# Mutating a minibinder against a PemK/MazF family toxin

How do you cover a patch of leucine, valine and phenylalanine when threonines, arginines and a lysine sit among them? Nonpolar surface favors burial, while polar groups pay for losing water unless they find a partner. That is the problem at this site on a type II toxin-antitoxin system PemK/MazF family toxin from Lactobacillaceae.

Target sequence: MNKIELKKCKLDTWNENKKLEATRALNNAHTLDKRHFRAGSIFWADLGENVGYEINKNRPVLILSGEHFNRGTATVAPLTGSGRLDCPEKITKTQFIVHKNDIQQLSLDYADKIRDASLVKVEQVRTISAARIGGKIGYISTDQFEKIKLRVRTLFNLKIN

Starting binder, 63 residues: SLFSLEQLLTVQTVLEVAGVDFGEFADVDLQALSEEEREEFARRFQRWYRENLGEPFLEFFRR

Here is the predicted structure of the unmutated complex.
């Protein structure tokens, strides 16, 4: 199977999974609206199959949104693999490293699924349905979240008046 | 040139996290708005953003 045919197959499989998740969201809207996603928390999430270089698949996400914006949704930044951590000069000013040992209240269900170090990709920020969000992995410190805020300002060239 | 609810929520969060004062737009419960109210919010917010933040940052979130 060539690369294009393989990609098409993955997209078709994801579309069926997406139908299931969307159906669950419709059937369980009240329950999903009650879920709480605290800013600075890390959750497992299904980002699906993507186009091009968009970040996809099941992976950890960092919750950026406050609870007052979270009603059946959350605004998240995905965590990616640690391959660039051996080359710190390749980590951009918009990226932040999260070490597994620094994750507070790390869930035993996810301890073997989380890399020793992950890169928070703020440039891939998106809002997703709570139906895509699985279990809580843990959370980062207030100091780490303040550093995330600095990455957001840098990425979007935002200045505080 | 309408933004989706998800895009507007994303921009609300990004500006809040960055500590930007975005005035009346920060207090809006987008999920409680009608489609017509959300369209009006999006037009006013896009205009405000362009005038106050310069580059069309909002276009980053259009997909």
């Amino acid at each position: 199977m060539n690369k294009i045919e393989l990609k098409k197959c993955k997209l078709d499989t994801w579309n069926e999974n997406k139908k299931l998740e969307a159906t669950r969201a419709l059937n369980n809207a009240h329950t999903l609206d009650k879920r709480h996603f605290r800013a600075g928390s890390i959750f497992w999430a299904d980002l699906g199959e993507n186009v091009g270089y968009e970040i996809n698949k099941n992976r950890p996400v960092l919750i950026l949104s406050g609870e007052h914006f979270n009603r059946g949704t959350a605004t998240v930044a995905p965590l990616t693999g640690s391959g660039r951590l051996d080359c710190p000069e390749k980590i951009t000013k918009t990226q932040f490293i999260v070490h597994k040992n620094d994750i507070q209240q790390l869930s035993l269900d996810y301890a073997d699924k989380i890399r020793d170090a992950s890169l928070v990709k703020v440039e891939q920020v998106r809002t997703i349905s709570a139906a895509r969000i699985g279990g809580k992995i843990g959370y980062i410190s207030t100091d780490q979240f303040e550093k995330i805020k600095l990455r957001v300002r840098t990425l979007f060239n935002l200045k505080i008046n | 040139s309408l933004f989706s609810l998800e895009q507007l929520l994303t921009v609300q969060t990004v500006l809040e996290v960055a500590g930007v004062d975005f005035g009346e737009f920060a207090d809006v419960d987008l999920q409680a708005l009608s489609e017509e109210e959300r369209e009006e919010f999006a037009r006013r917010f896009q205009r405000w953003y362009r005038e106050n933040l310069g580059e069309p940052f909002l276009e980053f979130f259009r997909r």

All structures and binding outcomes here are predictions, with no affinity measurements behind them. Each candidate is built on and compared with the incumbent, the best design so far.

## Tryptophan in place of Glu16

Glu16, in the binder's first helix, hydrogen-bonds to target His68 and lies against Phe69. The candidate ranks about the same and is not kept. Tryptophan spreads across target Ala39, Ser65, Gly66, His68 and Phe69, so the added surface may just offset the lost hydrogen bond.

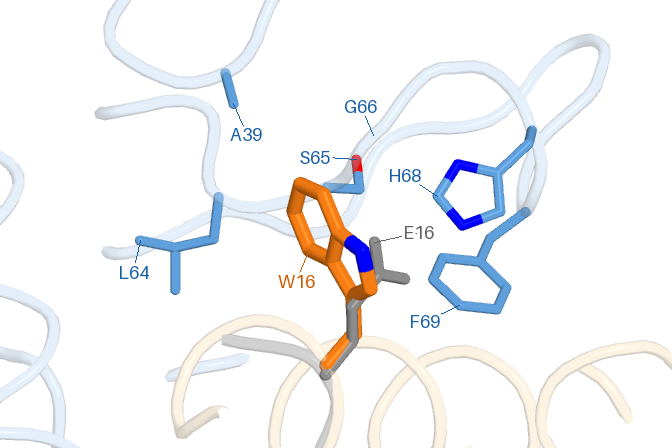
Tryptophan in place of Glu16 near target Ser65, His68 and Phe69, with the old side chain gray, the new one orange and target residues blue. These views use one predicted model apiece and draw its polar contacts as dashes; the text goes by what most predictions agree on, which may be fewer bonds.

## Asparagine in place of Phe61

Phe61, in the binder's third helix, rests on target Val125 and Phe156. Predicted affinity falls. Asparagine makes no lasting contact, probably being too small and polar to cover these hydrophobic residues.

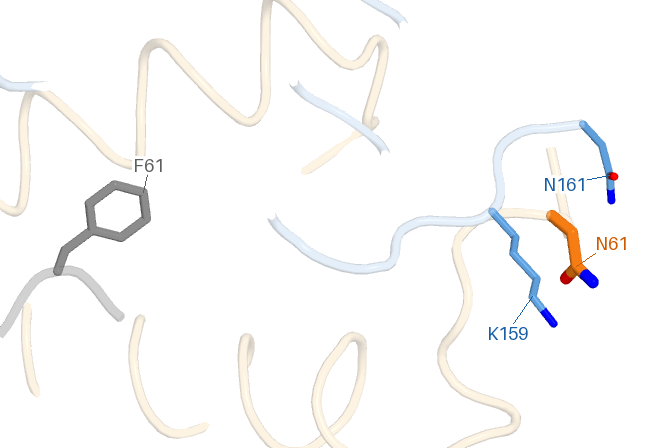
Asparagine in place of Phe61, with the old binder overlaid on the new pose and target Lys159 and Asn161 drawn.

## Methionine in place of Leu9, valine in place of Thr13, aspartate in place of Glu16

Along the first helix, Leu9 touches target Thr127, Glu16 meets His68 and Phe69, and Thr13 contacts Leu64, Ser65 and Thr75, hydrogen-bonding to the last. This candidate ranks better and becomes the incumbent.

Met9 additionally reaches Thr73. Val13 gives up the hydrogen bond but adds Phe69, Asp16 retains only Phe69, and binder Thr10 loses touch with Thr75. Better nonpolar packing may outweigh the lost hydrogen bonds, though this comparison cannot divide the credit.

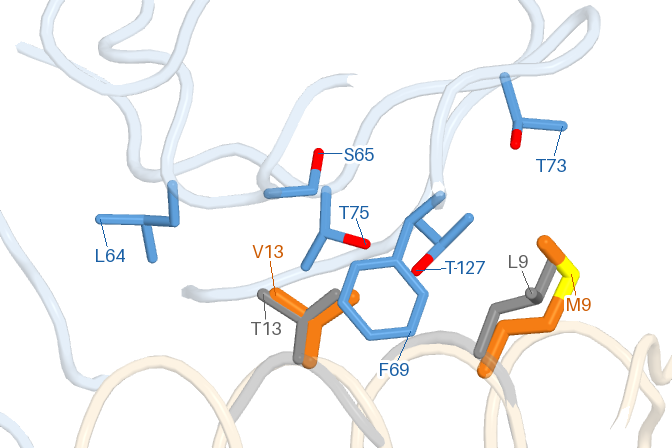
Valine in place of Thr13 and methionine in place of Leu9, with target Leu64, Phe69, Thr73, Thr75 and Thr127.

## Alanine in place of Val17

Val17, also in the first helix, nestles against target Leu64, Lys149 and Val152. Predicted affinity drops sharply, and the binder can no longer be placed reliably. A lone methyl group likely leaves this hydrophobic spot underfilled.

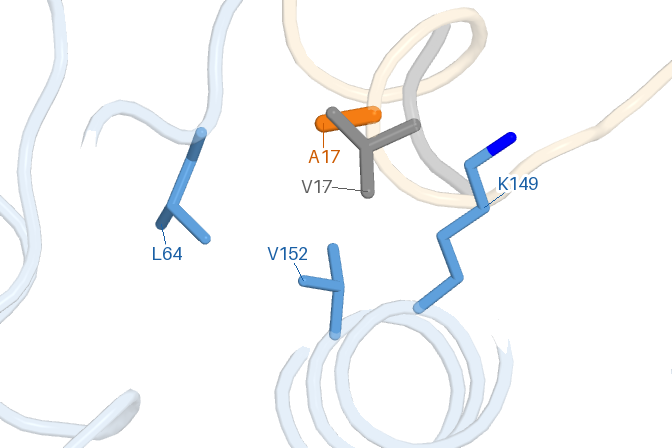
Alanine in place of Val17, with target Leu64, Lys149 and Val152.

## Threonine in place of Val13

Val13 contacts target Leu64, Ser65, Phe69 and Thr75. Restoring the original residue is computed to be unfavorable. Threonine recovers the Thr75 hydrogen bond but loses Phe69, while binder Met9 shifts from Thr73 to Asn70. The two side chains are similar in shape, so this position seems to prefer a methyl to a hydroxyl, even one with a partner.

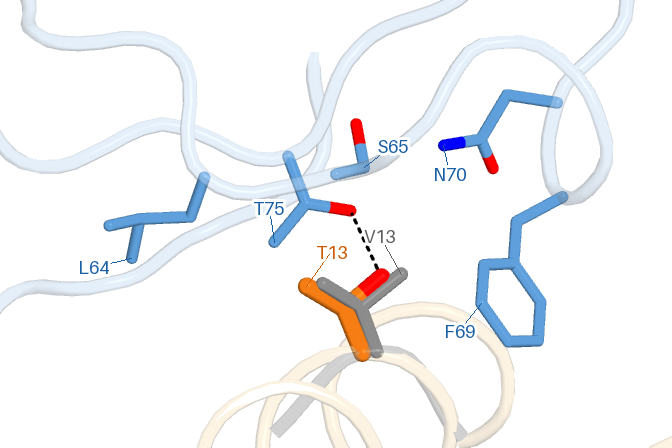
Threonine in place of Val13, with target Leu64, Ser65, Phe69 and Thr75.

## Alanine in place of Val14 and Val17, tyrosine in place of Gln31

Val14 lies on target Val125 and Phe156, Val17 on Leu64, Lys149 and Val152, and the loop residue Gln31 hydrogen-bonds to the Arg71 backbone. The candidate ranks far lower, with no dependable binding geometry. Ala17 alone has that effect, so the other two mutations cannot be judged.

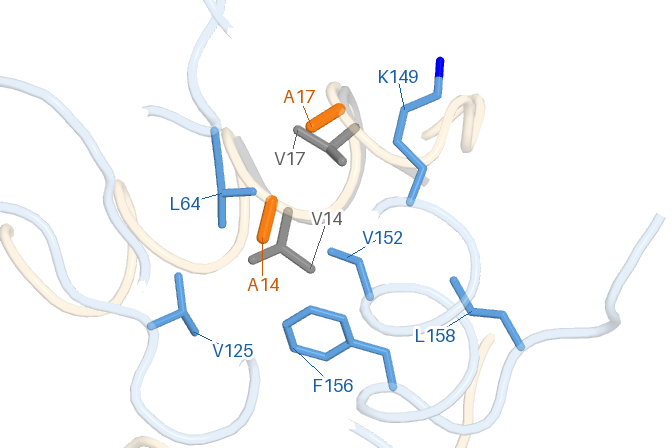
Alanine in place of Val17 and Val14, with target Leu64, Val125, Val152 and Phe156.

## Isoleucine in place of Val17

Here the valine beside target Leu64, Lys149 and Val152 grows by one carbon. Predicted affinity holds roughly steady, and valine stays. Isoleucine keeps Leu64 and Val152 but not Lys149, suggesting that either branched hydrophobe fills the space adequately.

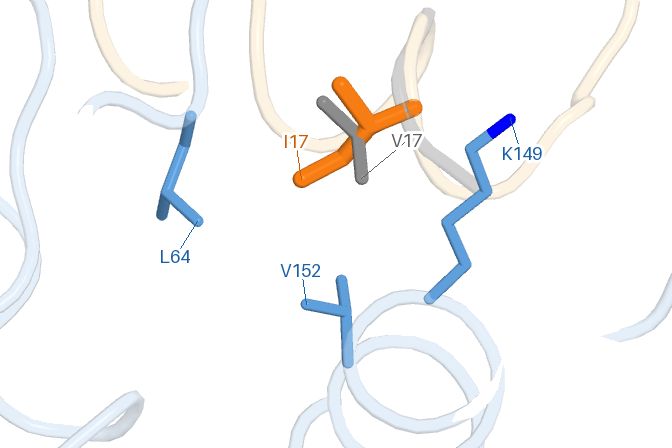
Isoleucine in place of Val17, with target Leu64, Lys149 and Val152.

## Glutamine in place of Met9, arginine in place of Glu51, phenylalanine in place of Leu53

Met9 spans target Thr73 and Thr127. In the second helix, Leu53 touches target Leu158, while Glu51 has no stable contact. The combination ranks much worse, and the binder shifts on the target. Gln9 keeps only Thr127, Phe53 still meets Leu158, and Arg51 finds no partner. Added polarity at 9 or bulk at 53 could be responsible.

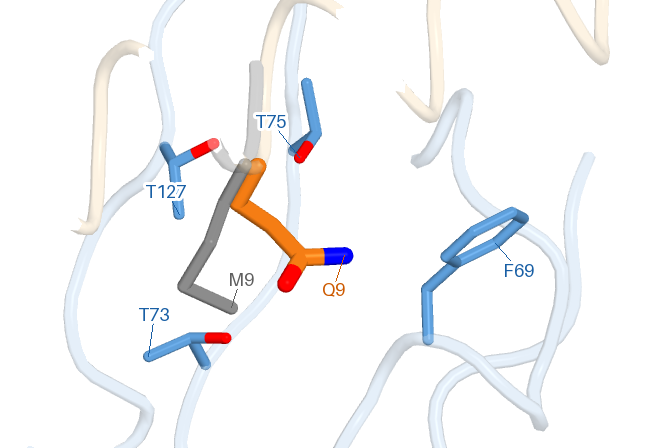
Glutamine in place of Met9, with target Thr73 and Thr127.

## Leucine in place of Met9, proline in place of Asp29, aspartate in place of Tyr49

Met9 covers target Thr73 and Thr127, Asp29 forms a salt bridge from its loop to Arg71, and Tyr49 in the second helix grazes Phe156 and Leu158. Predicted affinity decreases steeply, and the pose becomes uncertain. The starting design accommodates leucine at 9, so likelier causes are removal of the salt bridge, proline's backbone constraint or a new charge near hydrophobic residues.

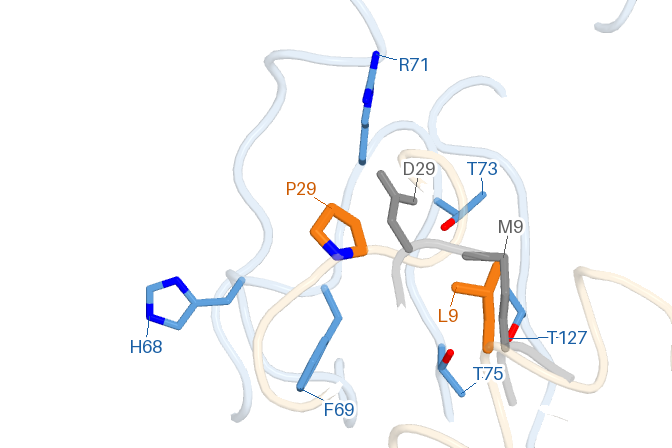
Leucine in place of Met9 and proline in place of Asp29, with target Arg71, Thr73 and Thr127.

## Glutamate in place of Val13

Val13 is enclosed by target Leu64, Ser65, Phe69 and Thr75. The mutation is computed to be strongly unfavorable and yields no trustworthy complex. Burying a longer, charged side chain here is probably costly, consistent with the milder penalty for threonine.

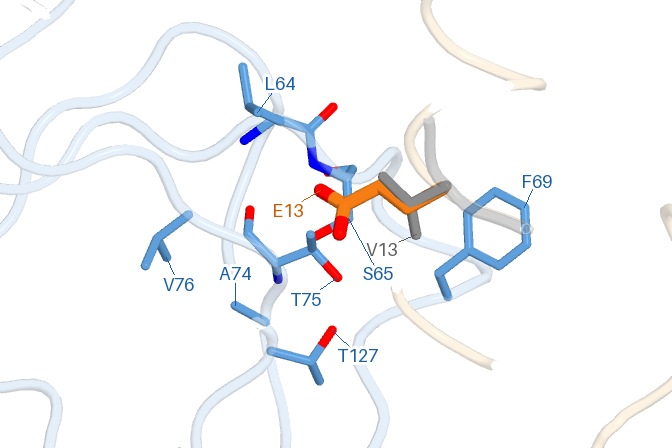
Glutamate in place of Val13, overlaid on the earlier design's pose, with target Leu64, Ser65, Phe69 and Thr75.

## Isoleucine in place of Tyr49

Tyr49 only brushes target Phe156 and Leu158. Predicted affinity rises, making this the new incumbent. Ile49 has no persistent target contact, but binder Phe57 now reaches Leu158. The benefit may be indirect, with the smaller side chain letting the binder's helices repack.

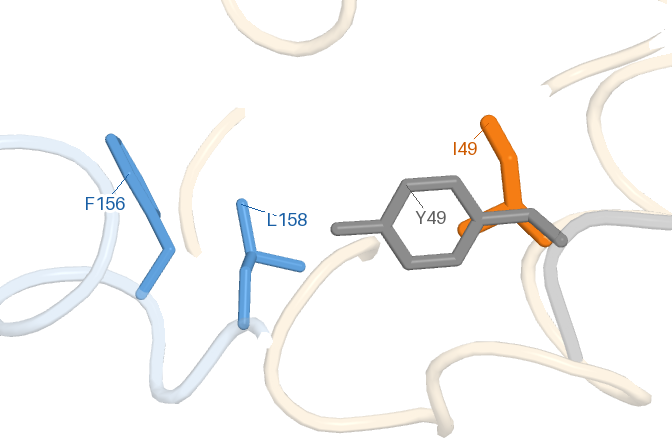
Isoleucine in place of Tyr49, with target Phe156 and Leu158.

## Glutamate in place of Met9, proline in place of Val17, lysine in place of Phe61

Met9 contacts target Thr73 and Thr127, Val17 meets Leu64, Lys149 and Val152, and Phe61 leans on Phe156. The candidate ranks far worse, without a credible pose. Proline can disrupt the first helix, and two nonpolar contacts become charged, so any of the three could contribute.

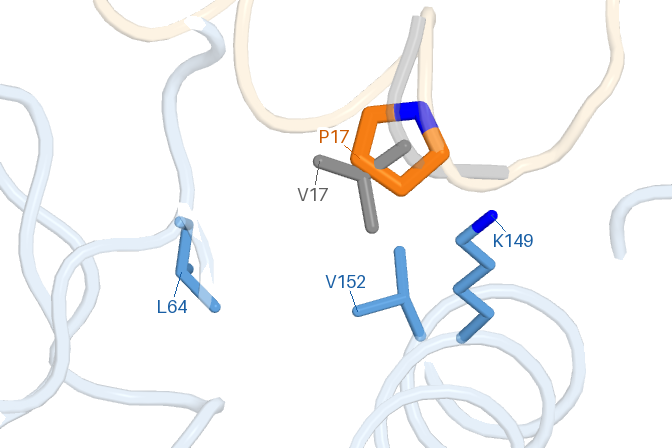
Proline in place of Val17, overlaid on the earlier design's pose, with target Leu64, Lys149 and Val152.

## Lysine in place of Glu6 and Gln12, isoleucine in place of Phe60

Glu6 touches target Thr127, Gln12 lies on Phe69, and Phe60 in the third helix covers Glu123 and Phe156. Predicted affinity falls a long way. Lys6 scarcely reaches Thr127, Lys12 keeps Phe69, and Ile60 loses Glu123, although binder Ala18 gains Leu158. Reduced coverage may matter, as may extra positive charge facing an arginine-bearing site.

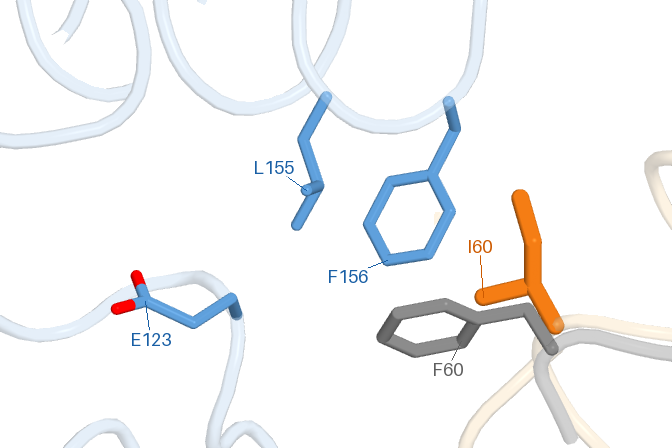
Isoleucine in place of Phe60, with target Glu123, Leu155 and Phe156.

## Leucine in place of Gln12, asparagine in place of Gly19, methionine in place of Phe60

Gln12 rests on target Phe69, the loop residue Gly19 skims Ile160, and Phe60 meets Glu123 and Phe156. This set ranks lower. Leu12 hardly touches Phe69, Asn19 only grazes Arg153 and Ile160, and Met60 loses Glu123. A few gains elsewhere, including a Gln31 hydrogen bond to target Arg71, apparently fail to compensate. Position 60 may prefer a ring, but neither replacement there is tested alone.

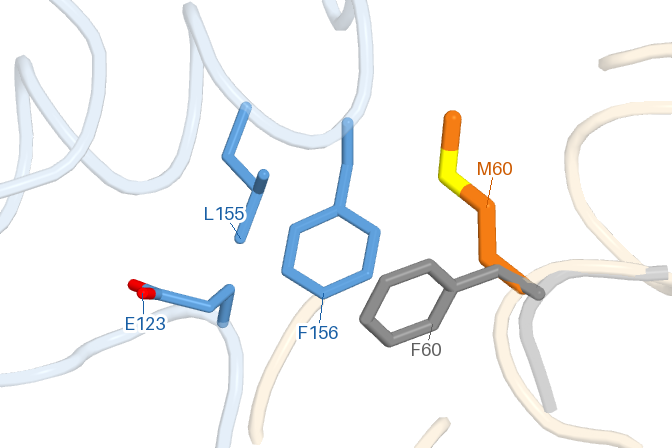
Methionine in place of Phe60, with target Glu123, Leu155 and Phe156.

## Leucine in place of Ala32 and Phe57, alanine in place of Leu53

Ala32, in a loop, brushes target Arg71, Leu53 contacts Leu158, and Phe57 in the third helix spans Phe156 and Leu158. The ranking is essentially unchanged, and the incumbent stays.

Leu32 and Ala53 make only glancing contacts, and Leu57 keeps just Phe156. Binder Pro56 gains target Asn157, while Val14 loses Val125 and Val20 loses Leu158. Coverage of Leu158 thus seems negotiable, which cautions against crediting Ile49's benefit to that contact alone.

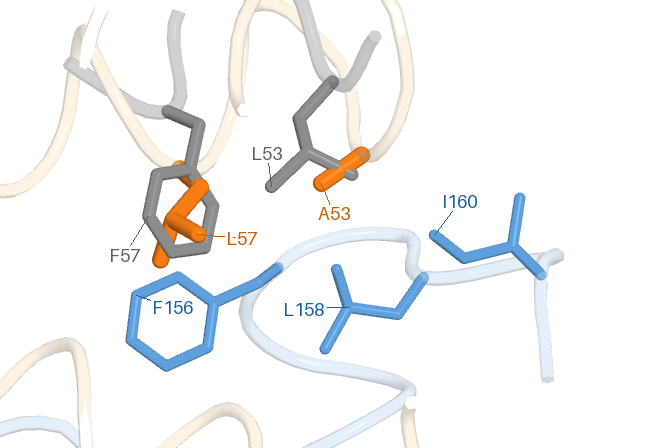
Leucine in place of Phe57 and alanine in place of Leu53, with target Phe156 and Leu158.

## Glycine in place of Gln12

Gln12 lays its side chain against target Phe69. Predicted affinity decreases, so glutamine stays. Glycine barely reaches the ring, and its flexibility may also destabilize the first helix.

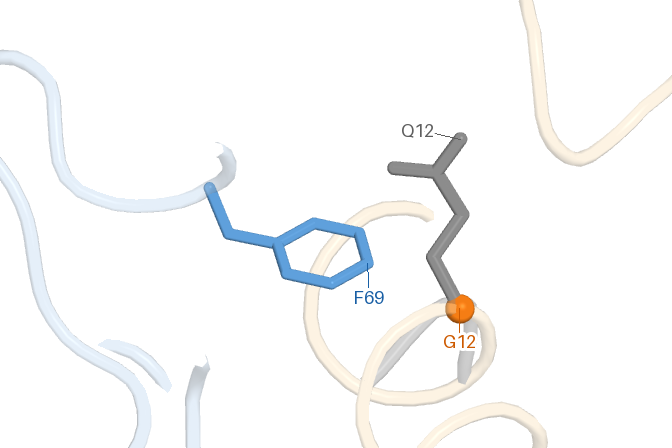
Glycine in place of Gln12, with target Phe69.

## The resulting design

The best design carries Met9, Val13, Asp16 and Ile49. It ranks far better than the start, with a confidently predicted interface.

Final sequence: SLFSLEQLMTVQVVLDVAGVDFGEFADVDLQALSEEEREEFARRFQRWIRENLGEPFLEFFRR

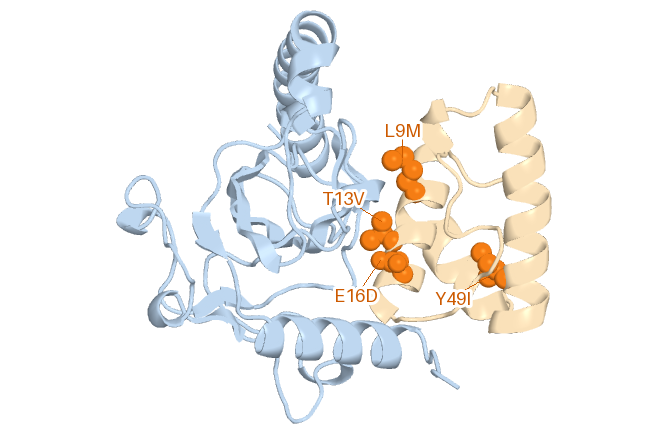
The final complex, with the target pale blue, the binder pale orange and side chains that differ from the start as orange spheres.

## What this target wants

The predictions favor a binder helix with compact, branched hydrophobes: valine at 13 against target Leu64, Phe69 and Thr75, and valine or isoleucine at 17 against Leu64 and Val152. They also favor a side chain at 12 that reaches Phe69, a large hydrophobe at 61 over Phe156, and isoleucine over tyrosine at 49. Position 16 looks permissive.

The evidence is weaker for binder Met9, Val14 and Phe60, and for the Asp29 salt bridge to target Arg71, since none is mutated alone. Binder Thr10 hydrogen-bonds to target Thr127 but is never varied.

The models argue against polarity or charge at 13, alanine at 17, glycine at 12 and a small polar residue at 61.